A protein surface that mixes many lysines and arginines with acidic and nonpolar residues poses a problem of chemical matching: charged groups that lose water on binding need suitable partners, while nonpolar groups need a close fit. The target here was a BED-type domain-containing protein from hard ticks (Ixodidae), possibly a single domain of it, and the binder was a nanobody.

Target: MSKLRGYKESYVKFGFANIGGKPQCVLCGEVLALSSMVPTKLTRHLRTNHPSYQDKDIEFFETKKRQLESQKLDNPNKLASSADAIKASYMLSYHVAKQMKPHTICETLLMPCMKDVVGAVIGKEHVKKLDKIPWSNDTVARRIREMASDVQDQALG

Starting nanobody: QVQLVESGGGLVQAGGSLRLSCAASGSTFGIPYRGWYRQAPGKQRELVATILSDGRTFYADSVKGRFTISRDNAKNTVYLQMNSLKPEDTAVYYCRHKETGYYYDYDYWGQGTQVTVSS

This is the structural model for those sequences.
């Protein structure tokens, strides 16, 4: 995975915090995709969705970030847990694509093997966490296509 | 693909209430972000309310205390309860369902439902 689109603490001036390596707007809670982790796209979100906040200073957004991070959740870590499951799906898809294997091996081989290993070595109660990972054949195919598109976009940039 | 059907709009007197519904169907791909936006004639579409997968909610300042966003995960439906309606709330209300992928987003919008608040 490329590090070209990592979160920078300076991005808070655009109204964004970091959640699972992705930008989250502190004003509306929207989580943007990794392709949007660049100043021009973060600024565009602020301009188009929150135009009255464009001229706020960094301390205003720092306050909003603290408020966002302090909000009570219906299920603690639910949003972060969902982000981790999506990230894991992409990591598996990446290895499948890198090794030029059929995308179908995630359902037929990789997930059963991982469930068996996690159950045997770590504990059966942790196997349920793997059920959150989206890796149907269609999902893996789409993620491989997304990763190929992102590699092309980064190479052109 | 995700398909969205809004309902519950209509004509109401100022001070009245309406409840909008947005039913989503189809397969989900990423982390859902759901919300309501509105567009009055001659104005840009603006955020009204959002609800995150972890249950946190956000509201435009103009509707705080009057509007409540909620969801029913079993019915895959998001609601907007609109109380103490004012003529300035008159707009077409759009349901938004966004799935945040790792690299790219997939964004879906309903066709809109008219809300008209008469004085």
């Amino acid at each position: 995975m490329s590090k070209l689109r990592g979160y920078k603490e300076s991005y808070v001036k655009f109204g964004f915090a970091n959640i699972g390596g992705k930008p989250q707007c502190v004003l509306c809670g929207e989580v943007l995709a990794l392709s949007s982790m660049v100043p021009t796209k973060l600024t565009r979100h602020l301009r188009t969705n929150h135009p009255s906040y464009q001229d706020k200073d960094i301390e205003f957004f720092e306050t909003k970030k603290r408020q966002l991070e302090s909000q009570k959740l219906d299920n603690p870590n639910k949003l972060a847990s969902s982000a981790d499951a999506i990230k894991a799906s992409y990591m598996l898809s990446y290895h499948v694509a890198k090794q030029m294997k059929p995308h179908t091996i995630c359902e037929t081989l990789l997930m059963p093997c991982m469930k068996d290993v996690v159950g045997a070595v770590i504990g059966k109660e942790h196997v349920k966490k793997l059920d959150k990972i989206p890796w149907s054949n269609d999902t893996v195919a789409r993620r491989i296509r997304e990763m190929a598109s992102d590699v092309q976009d980064q190479a052109l940039g | 693909q995700v398909q969205l059907v809004e309902s519950g709009g209509g004509l109401v007197q100022a001070g009245g209430s309406l409840r909008l519904s947005c039913a989503a169907s189809g397969s989900t791909f990423g982390i859902p972000y759901r919300g309501w936006y509105r567009q009055a004639p001659g104005k840009q579409r603006e955020l009204v309310a959002t609800i995150l997968s972890d249950g946190r909610t956000f509201y435009a300042d103009s509707v705080k205390g009057r509007f409540t966003i909620s969801r029913d995960n079993a019915k895959n439906t998001v609601y907007l309860q609109m109380n103490s309606l004012k003529p300035e709330d008159t707009a077409v209300y759009y349901c938004r369902h966004k799935e945040t992928g790792y690299y790219y987003d997939y964004d879906y919008w309903g066709q809109g439902t008219q809300v008209t608040v008469s004085s």

All structures were computed rather than measured, and every effect reflects how a predicted interface scored. Nanobody residues are numbered sequentially, and all mutations were in the nanobody, which began without a reliably placed pose.

## Step 1: Asp54Arg

Asp54Arg lowered computed binding relative to the starting design. It reversed a charge in CDR2, the second binding loop, but neither version docked reliably, so contacts offered no explanation.

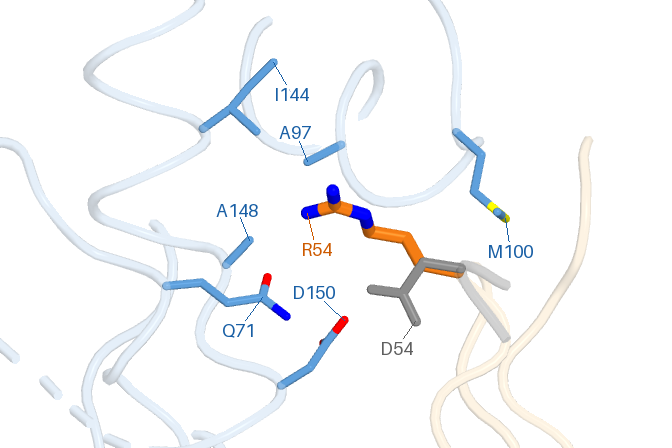
Asp54Arg near target Gln71, Ala97 and Asp150, with the old binder laid onto the new pose (old side chain gray, new orange, target residues blue). Only one of the repeated predictions is pictured each time, with dashes for its possible hydrogen bonds; the text follows the consensus of the predictions, so the two can differ.

## Step 2: Asp54Gly

With Asp54Gly, computed binding also went down. Removing the side chain left the pose uncertain, and the starting design was kept.

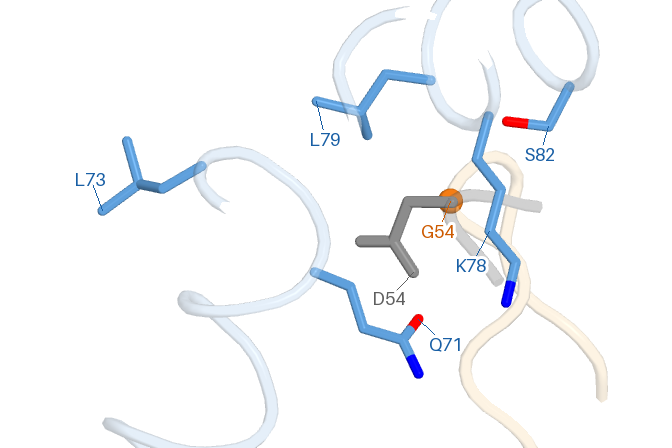
Asp54Gly with target Leu73, Lys78 and Leu79.

## Step 3: Asp105Ala

Asp105Ala was inferior to the starting design by the score. It removed a negative charge from CDR3, again with no dependable contacts to interpret.

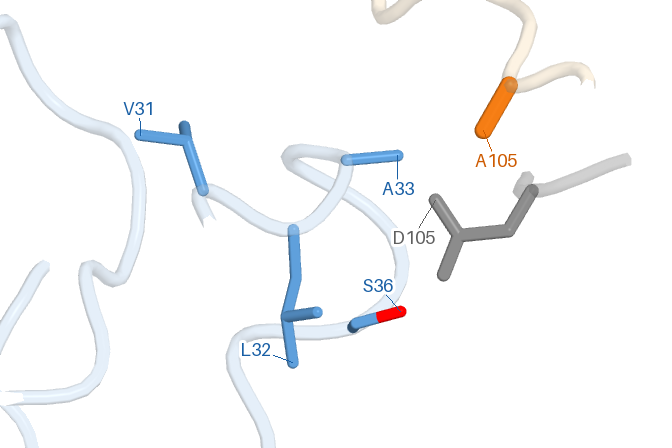
Asp105Ala with target Val31, Leu32 and Ala33.

## Step 4: Thr57Ile and Tyr104Asp

Thr57Ile with Tyr104Asp raised computed binding, giving a new best design so far and an interpretable pose. In CDR3, Asp104 formed a salt bridge with target Lys115 and a backbone hydrogen bond to target Asp131, although it also lay near that residue's like charge. Ile57 in CDR2 made no consistent contact. The salt bridge was a plausible contributor, but neither mutation was tested alone.

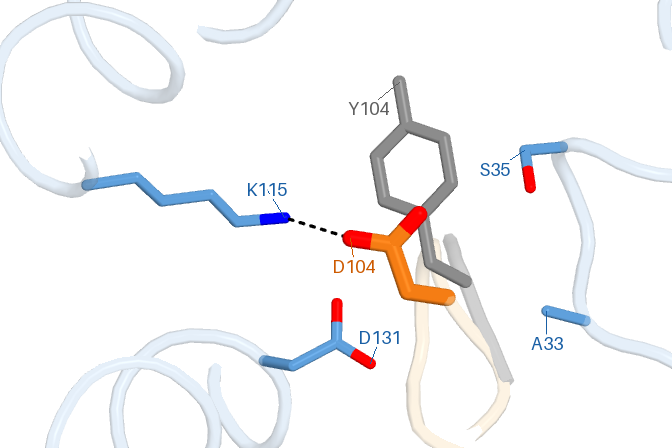
Tyr104Asp with target Lys115 and Asp131, the old binder overlaid on the new pose.

## Step 5: Phe29Leu and Asp54Ile

Computed binding fell with Phe29Leu and Asp54Ile, and the pose became uncertain. Phe29 in CDR1 had rested against target Lys128 and Lys132, while Asp54 had only grazed target Leu73 and Asn75. Leucine may have covered the lysines' hydrocarbon stems less well than a ring, though Asp54Ile could equally have been responsible.

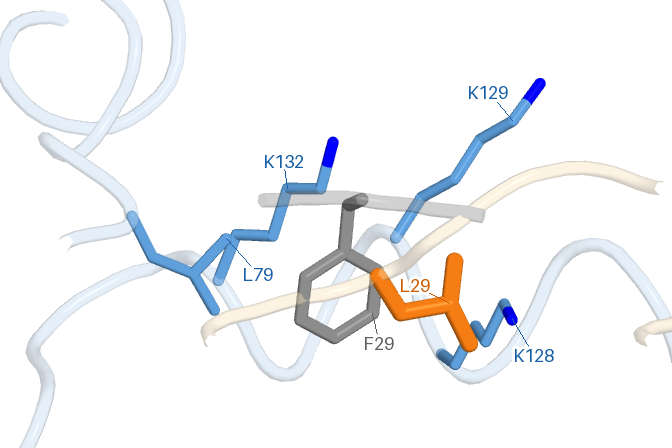
Phe29Leu with target Lys128 and Lys132, the variant overlaid on the earlier pose.

## Step 6: Tyr102Gly

Tyr102Gly was inferior by the score and left no reliable pose. This CDR3 tyrosine had lain against target Leu34, Pro134 and Ser136, hydrogen-bonded to Ser136 and Thr139, and paired its backbone with Leu34 and Asp131. Glycine lacks both ring and hydroxyl, and probably also loosened the loop.

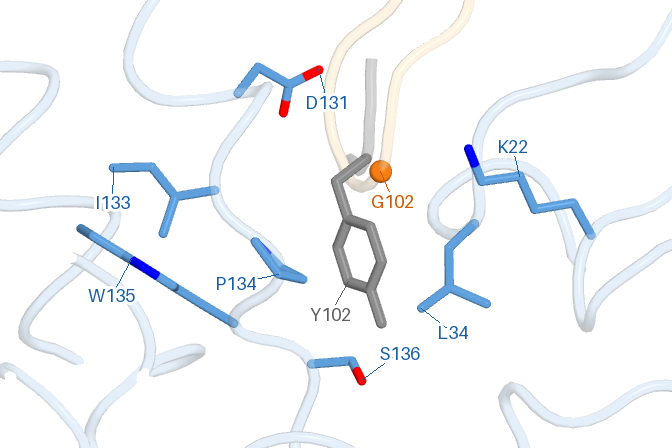
Tyr102Gly with target Leu34, Pro134 and Ser136, the variant overlaid on the earlier pose.

## Step 7: Asp104Pro

Asp104Pro reduced computed binding, and docking again became uncertain. Proline could not keep the salt bridge to target Lys115. Its rigid ring and lack of an amide hydrogen may also have disturbed the backbone bond to target Asp131.

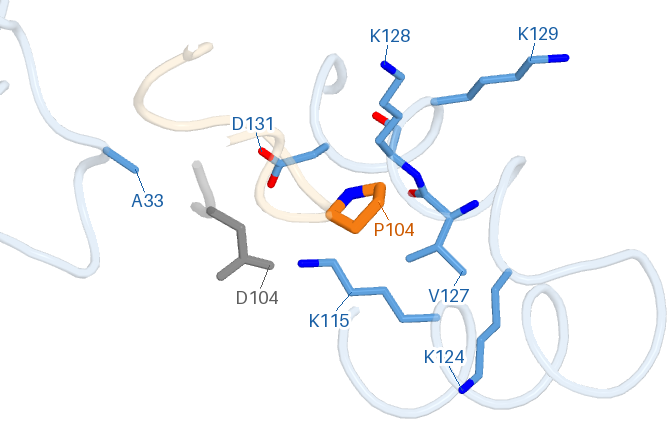
Asp104Pro with target Lys115 and Asp131, the variant overlaid on the earlier pose.

## Step 8: Arg56Ser

Computed binding went down with Arg56Ser, which had no dependable pose. Arg56 in CDR2 had leaned on target Leu73, and serine was probably too short to replace that contact.

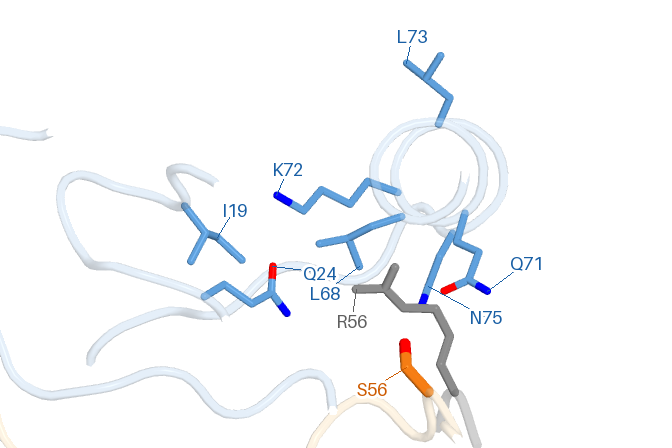
Arg56Ser with target Gln71, Lys72 and Leu73.

## Step 9: Phe29His and Tyr33Arg

Phe29His with Tyr33Arg left computed binding about level, and neither was retained. The nanobody docked differently: position 29 left target Lys128 and Lys132, and the histidine hydrogen-bonded to target Asp150 and Gln154. Tyr33, also in CDR1, had rested on target Glu30, which arginine only brushed despite its opposite charge. New contacts apparently offset those lost.

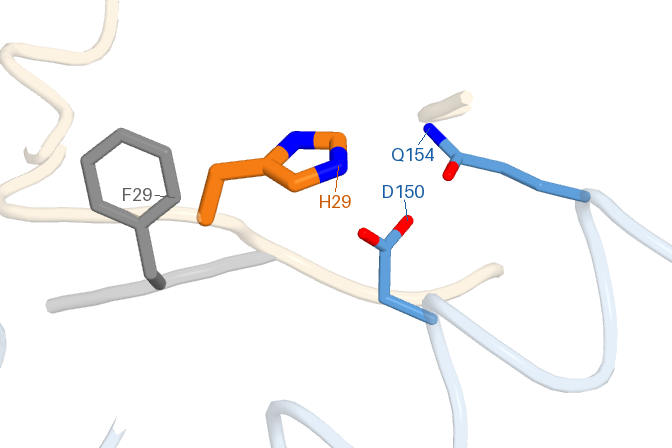
Phe29His with target Asp150 and Gln154, the old binder overlaid on the new pose.

## Step 10: Arg34Met and Tyr103Asp

Arg34Met with Tyr103Asp sent computed binding up sharply, and both were carried forward. Position 34 in CDR1 had no consistent contact before or after. Tyr103 in CDR3 had touched target Glu107, Met111 and Trp135 and made several hydrogen bonds, whereas Asp103 only skimmed target Ala33 and Ser35.

The pose shifted, and CDR1 left target Lys128 and Lys132. Framework Glu46 now met target Pro51, while framework Leu47 lay against target His50 and paired its backbone with target Asn49. The gain probably came from this repositioning, but could not be assigned to either mutation.

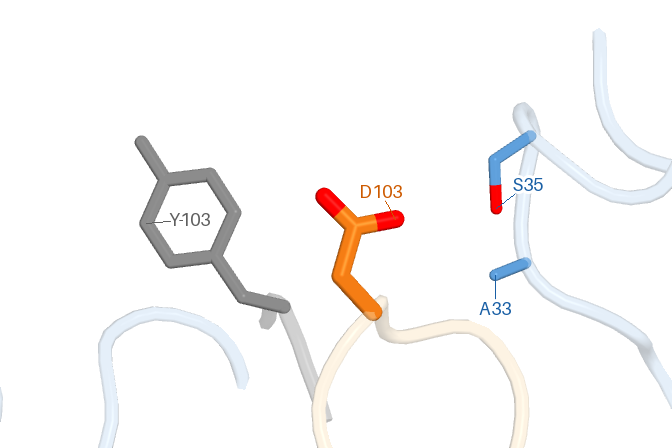
Tyr103Asp with target Ala33 and Ser35, the old binder overlaid on the new pose.

## Step 11: Arg96Gly and Thr100Asn

Arg96Gly with Thr100Asn was far inferior by the score, with no reliable pose. Both CDR3 residues had engaged one target loop, Arg96 through a salt bridge with Glu30 and Thr100 by resting against Glu30 and Val31. Glycine removed the charge and asparagine lacked threonine's methyl group, so either could have weakened the modelled fit.

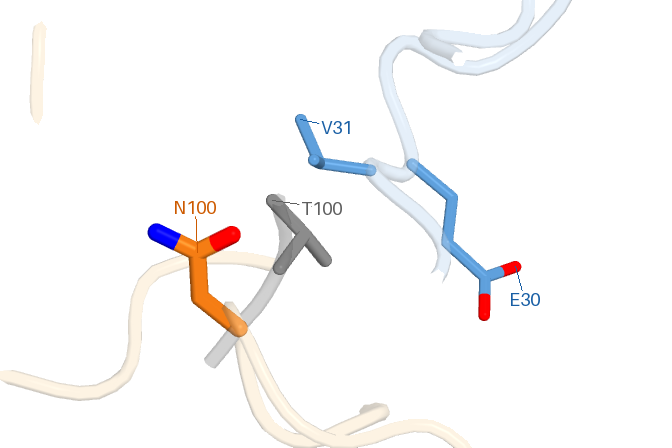
Thr100Asn with target Glu30 and Val31.

## Step 12: Leu52Ala

Computed binding dropped steeply with Leu52Ala in CDR2. Alanine still touched target Gly29, but the pose shifted. Nanobody Tyr33 gained contacts with target Cys28 and Gly29, while framework Glu46, Leu47 and Asp61 lost interactions with target Pro51, Asn49 and Tyr53, respectively. Because glycine has no side chain, leucine's bulk may have been needed to fill the space and set the docking angle.

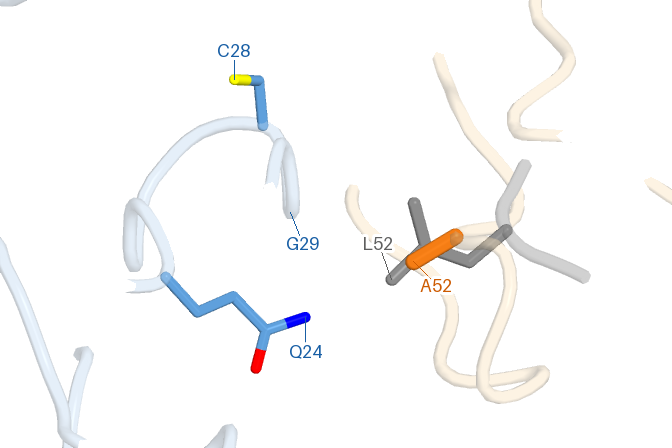
Leu52Ala with target Gln24, Cys28 and Gly29.

## Step 13: Asp54Gln and Arg96Pro

Asp54Gln with Arg96Pro lowered computed binding. Asp54 had touched target Asn75 and Arg96 had paired with target Glu30, but neither replacement held a contact. The shifted pose gained hydrogen bonds to target Lys41, Thr48 and Asn49, yet lost the Leu47 backbone pairing and the contacts made by nanobody Glu46 and Leu52. This was consistent with an anchoring role for Arg96, without isolating it.

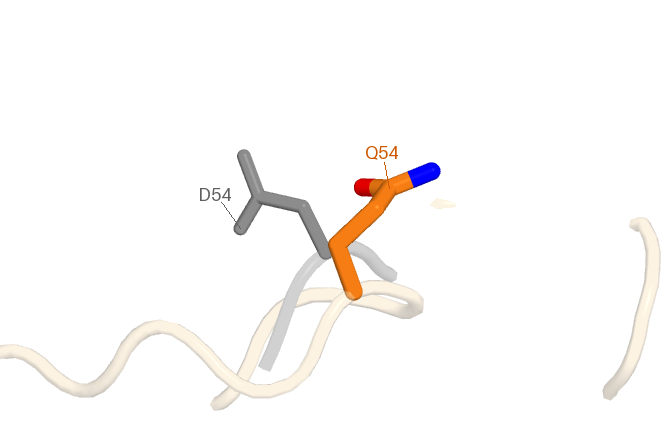
Asp54Gln, the old binder overlaid on the new pose, with no target residue near enough to draw.

## Step 14: Gly55Asp

Gly55Asp was superior by the score and joined the best design so far. Gly55 in CDR2 had made no consistent contact, whereas aspartate formed a salt bridge with Lys78 on a target helix. This added charge pair was the likely source of the gain.

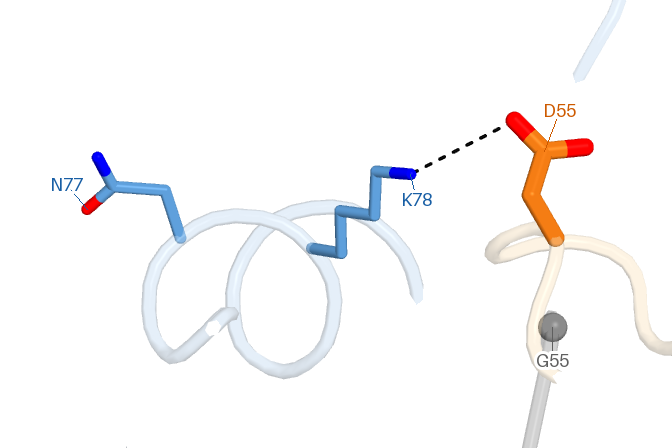
Gly55Asp with target Asn77 and Lys78.

## Step 15: Gly101Tyr and Asp103Tyr

Gly101Tyr with Asp103Tyr cut computed binding heavily. Tyr101 kept glycine's backbone bond to target Lys22 and reached target Tyr90, Arg142 and Glu146, but lost the backbone pairing with target Val31. Tyr103 gave up aspartate's hydrogen bond to target Ser35 and only grazed Lys22 and Tyr90. The two rings may have crowded CDR3, since the pose shifted and framework contacts with target Pro51 and Tyr53 were lost.

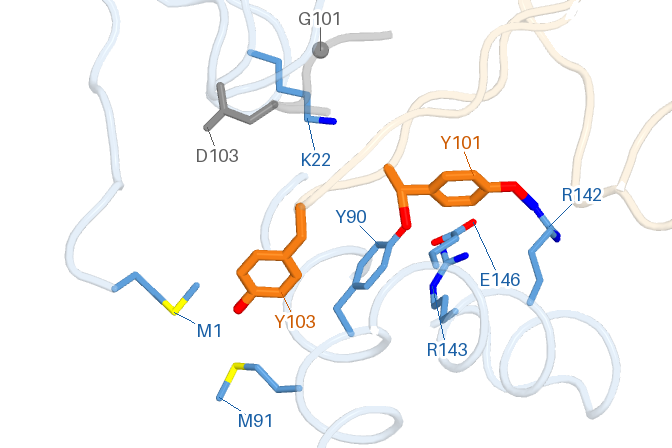
Gly101Tyr and Asp103Tyr with target Lys22, Tyr90 and Arg142, the old binder overlaid on the new pose.

## Step 16: Thr50Arg

Computed binding declined with Thr50Arg in CDR2. Threonine had hydrogen-bonded to the backbone of target Cys28, whereas arginine merely lay against Cys28 and Glu30. The pose moved, adding a bond from nanobody Tyr37 to target Asn49 but breaking the salt bridges of Asp55 and Arg96 and the Tyr33 contact with Glu30. Arginine was probably too long for this space.

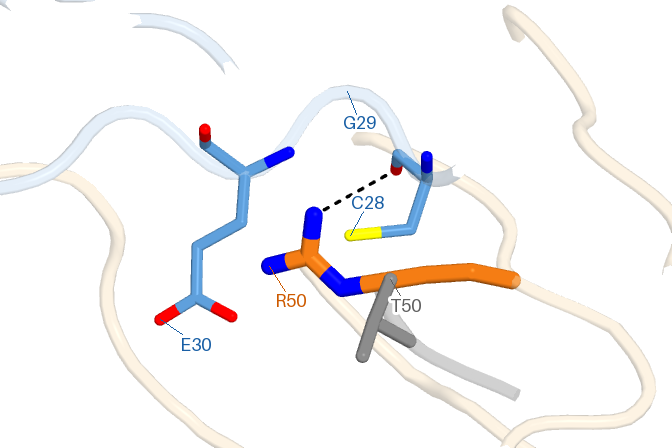
Thr50Arg with target Cys28, Gly29 and Glu30.

## Step 17: Tyr33Gln

Tyr33Gln was far inferior by the score and could not be docked reliably. Tyr33 had covered target Gly29 and Glu30, and flexible glutamine presumably could not supply that flat surface. Arginine had been tolerated here in step 9, but alongside another mutation and in a different pose.

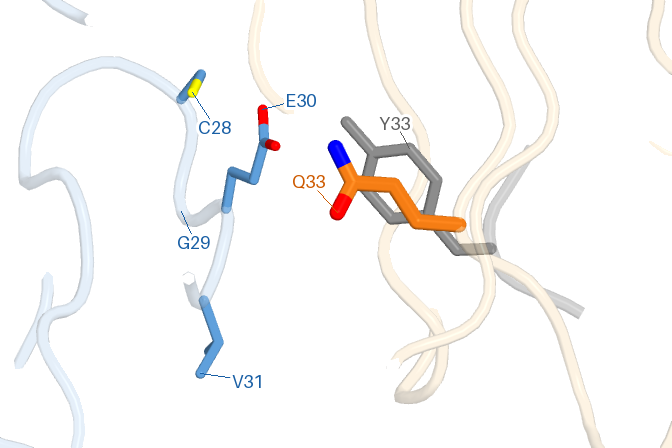
Tyr33Gln with target Gly29, Glu30 and Val31.

## The resulting design

The best design overall came from step 14 and carried Arg34Met, Gly55Asp, Thr57Ile, Tyr103Asp and Tyr104Asp. Its computed binding was far above that of the start, although the predicted interface was only moderately confident.

Final nanobody: QVQLVESGGGLVQAGGSLRLSCAASGSTFGIPYMGWYRQAPGKQRELVATILSDDRIFYADSVKGRFTISRDNAKNTVYLQMNSLKPEDTAVYYCRHKETGYDDDYDYWGQGTQVTVSS

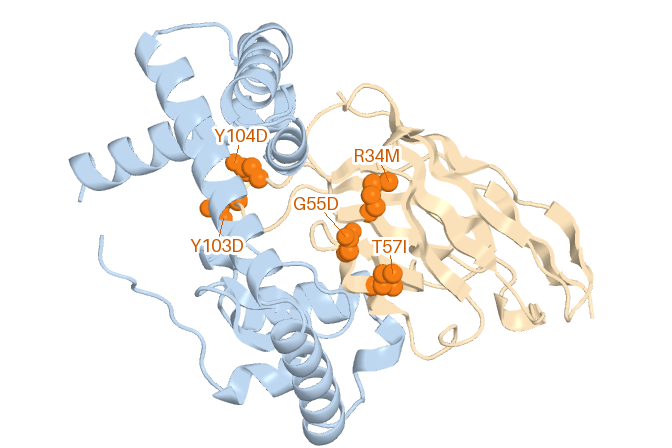
The final complex, with the target pale blue, the nanobody pale orange and side chains that differ from the start as orange spheres.

## What the target favored

The predictions favored a close fit around the target loop from Leu27 to Val31. On the nanobody, this meant an aromatic ring at position 33, a small hydrogen-bonding side chain at 50 and a bulky nonpolar one at 52, each supported by a single mutation. Paired mutations suggested keeping Arg96 opposite target Glu30, Thr100 beside it, and Gly101 for backbone pairing with target Val31.

Elsewhere, the predictions favored an acid at position 55, facing target Lys78, and Asp103 accompanied the largest gain. Nanobody Glu99, Tyr102, Asp104, Tyr106 and Tyr108 engaged the target helix spanning Asp138 to Glu146, with Glu99 bridging to Arg142. Framework Glu46, Leu47 and Asp61 held the target stretch from Asn49 to Tyr53. The roles of these two groups in the final pose rested on modelled contacts rather than direct mutation.

The predictions disfavored shrinking Leu52, replacing the ring of Tyr33, placing a long side chain at position 50, or adding two rings at 101 and 103. Added contacts did not compensate when the shifted pose gave up the framework contacts or the salt bridges to target Glu30 and Lys78.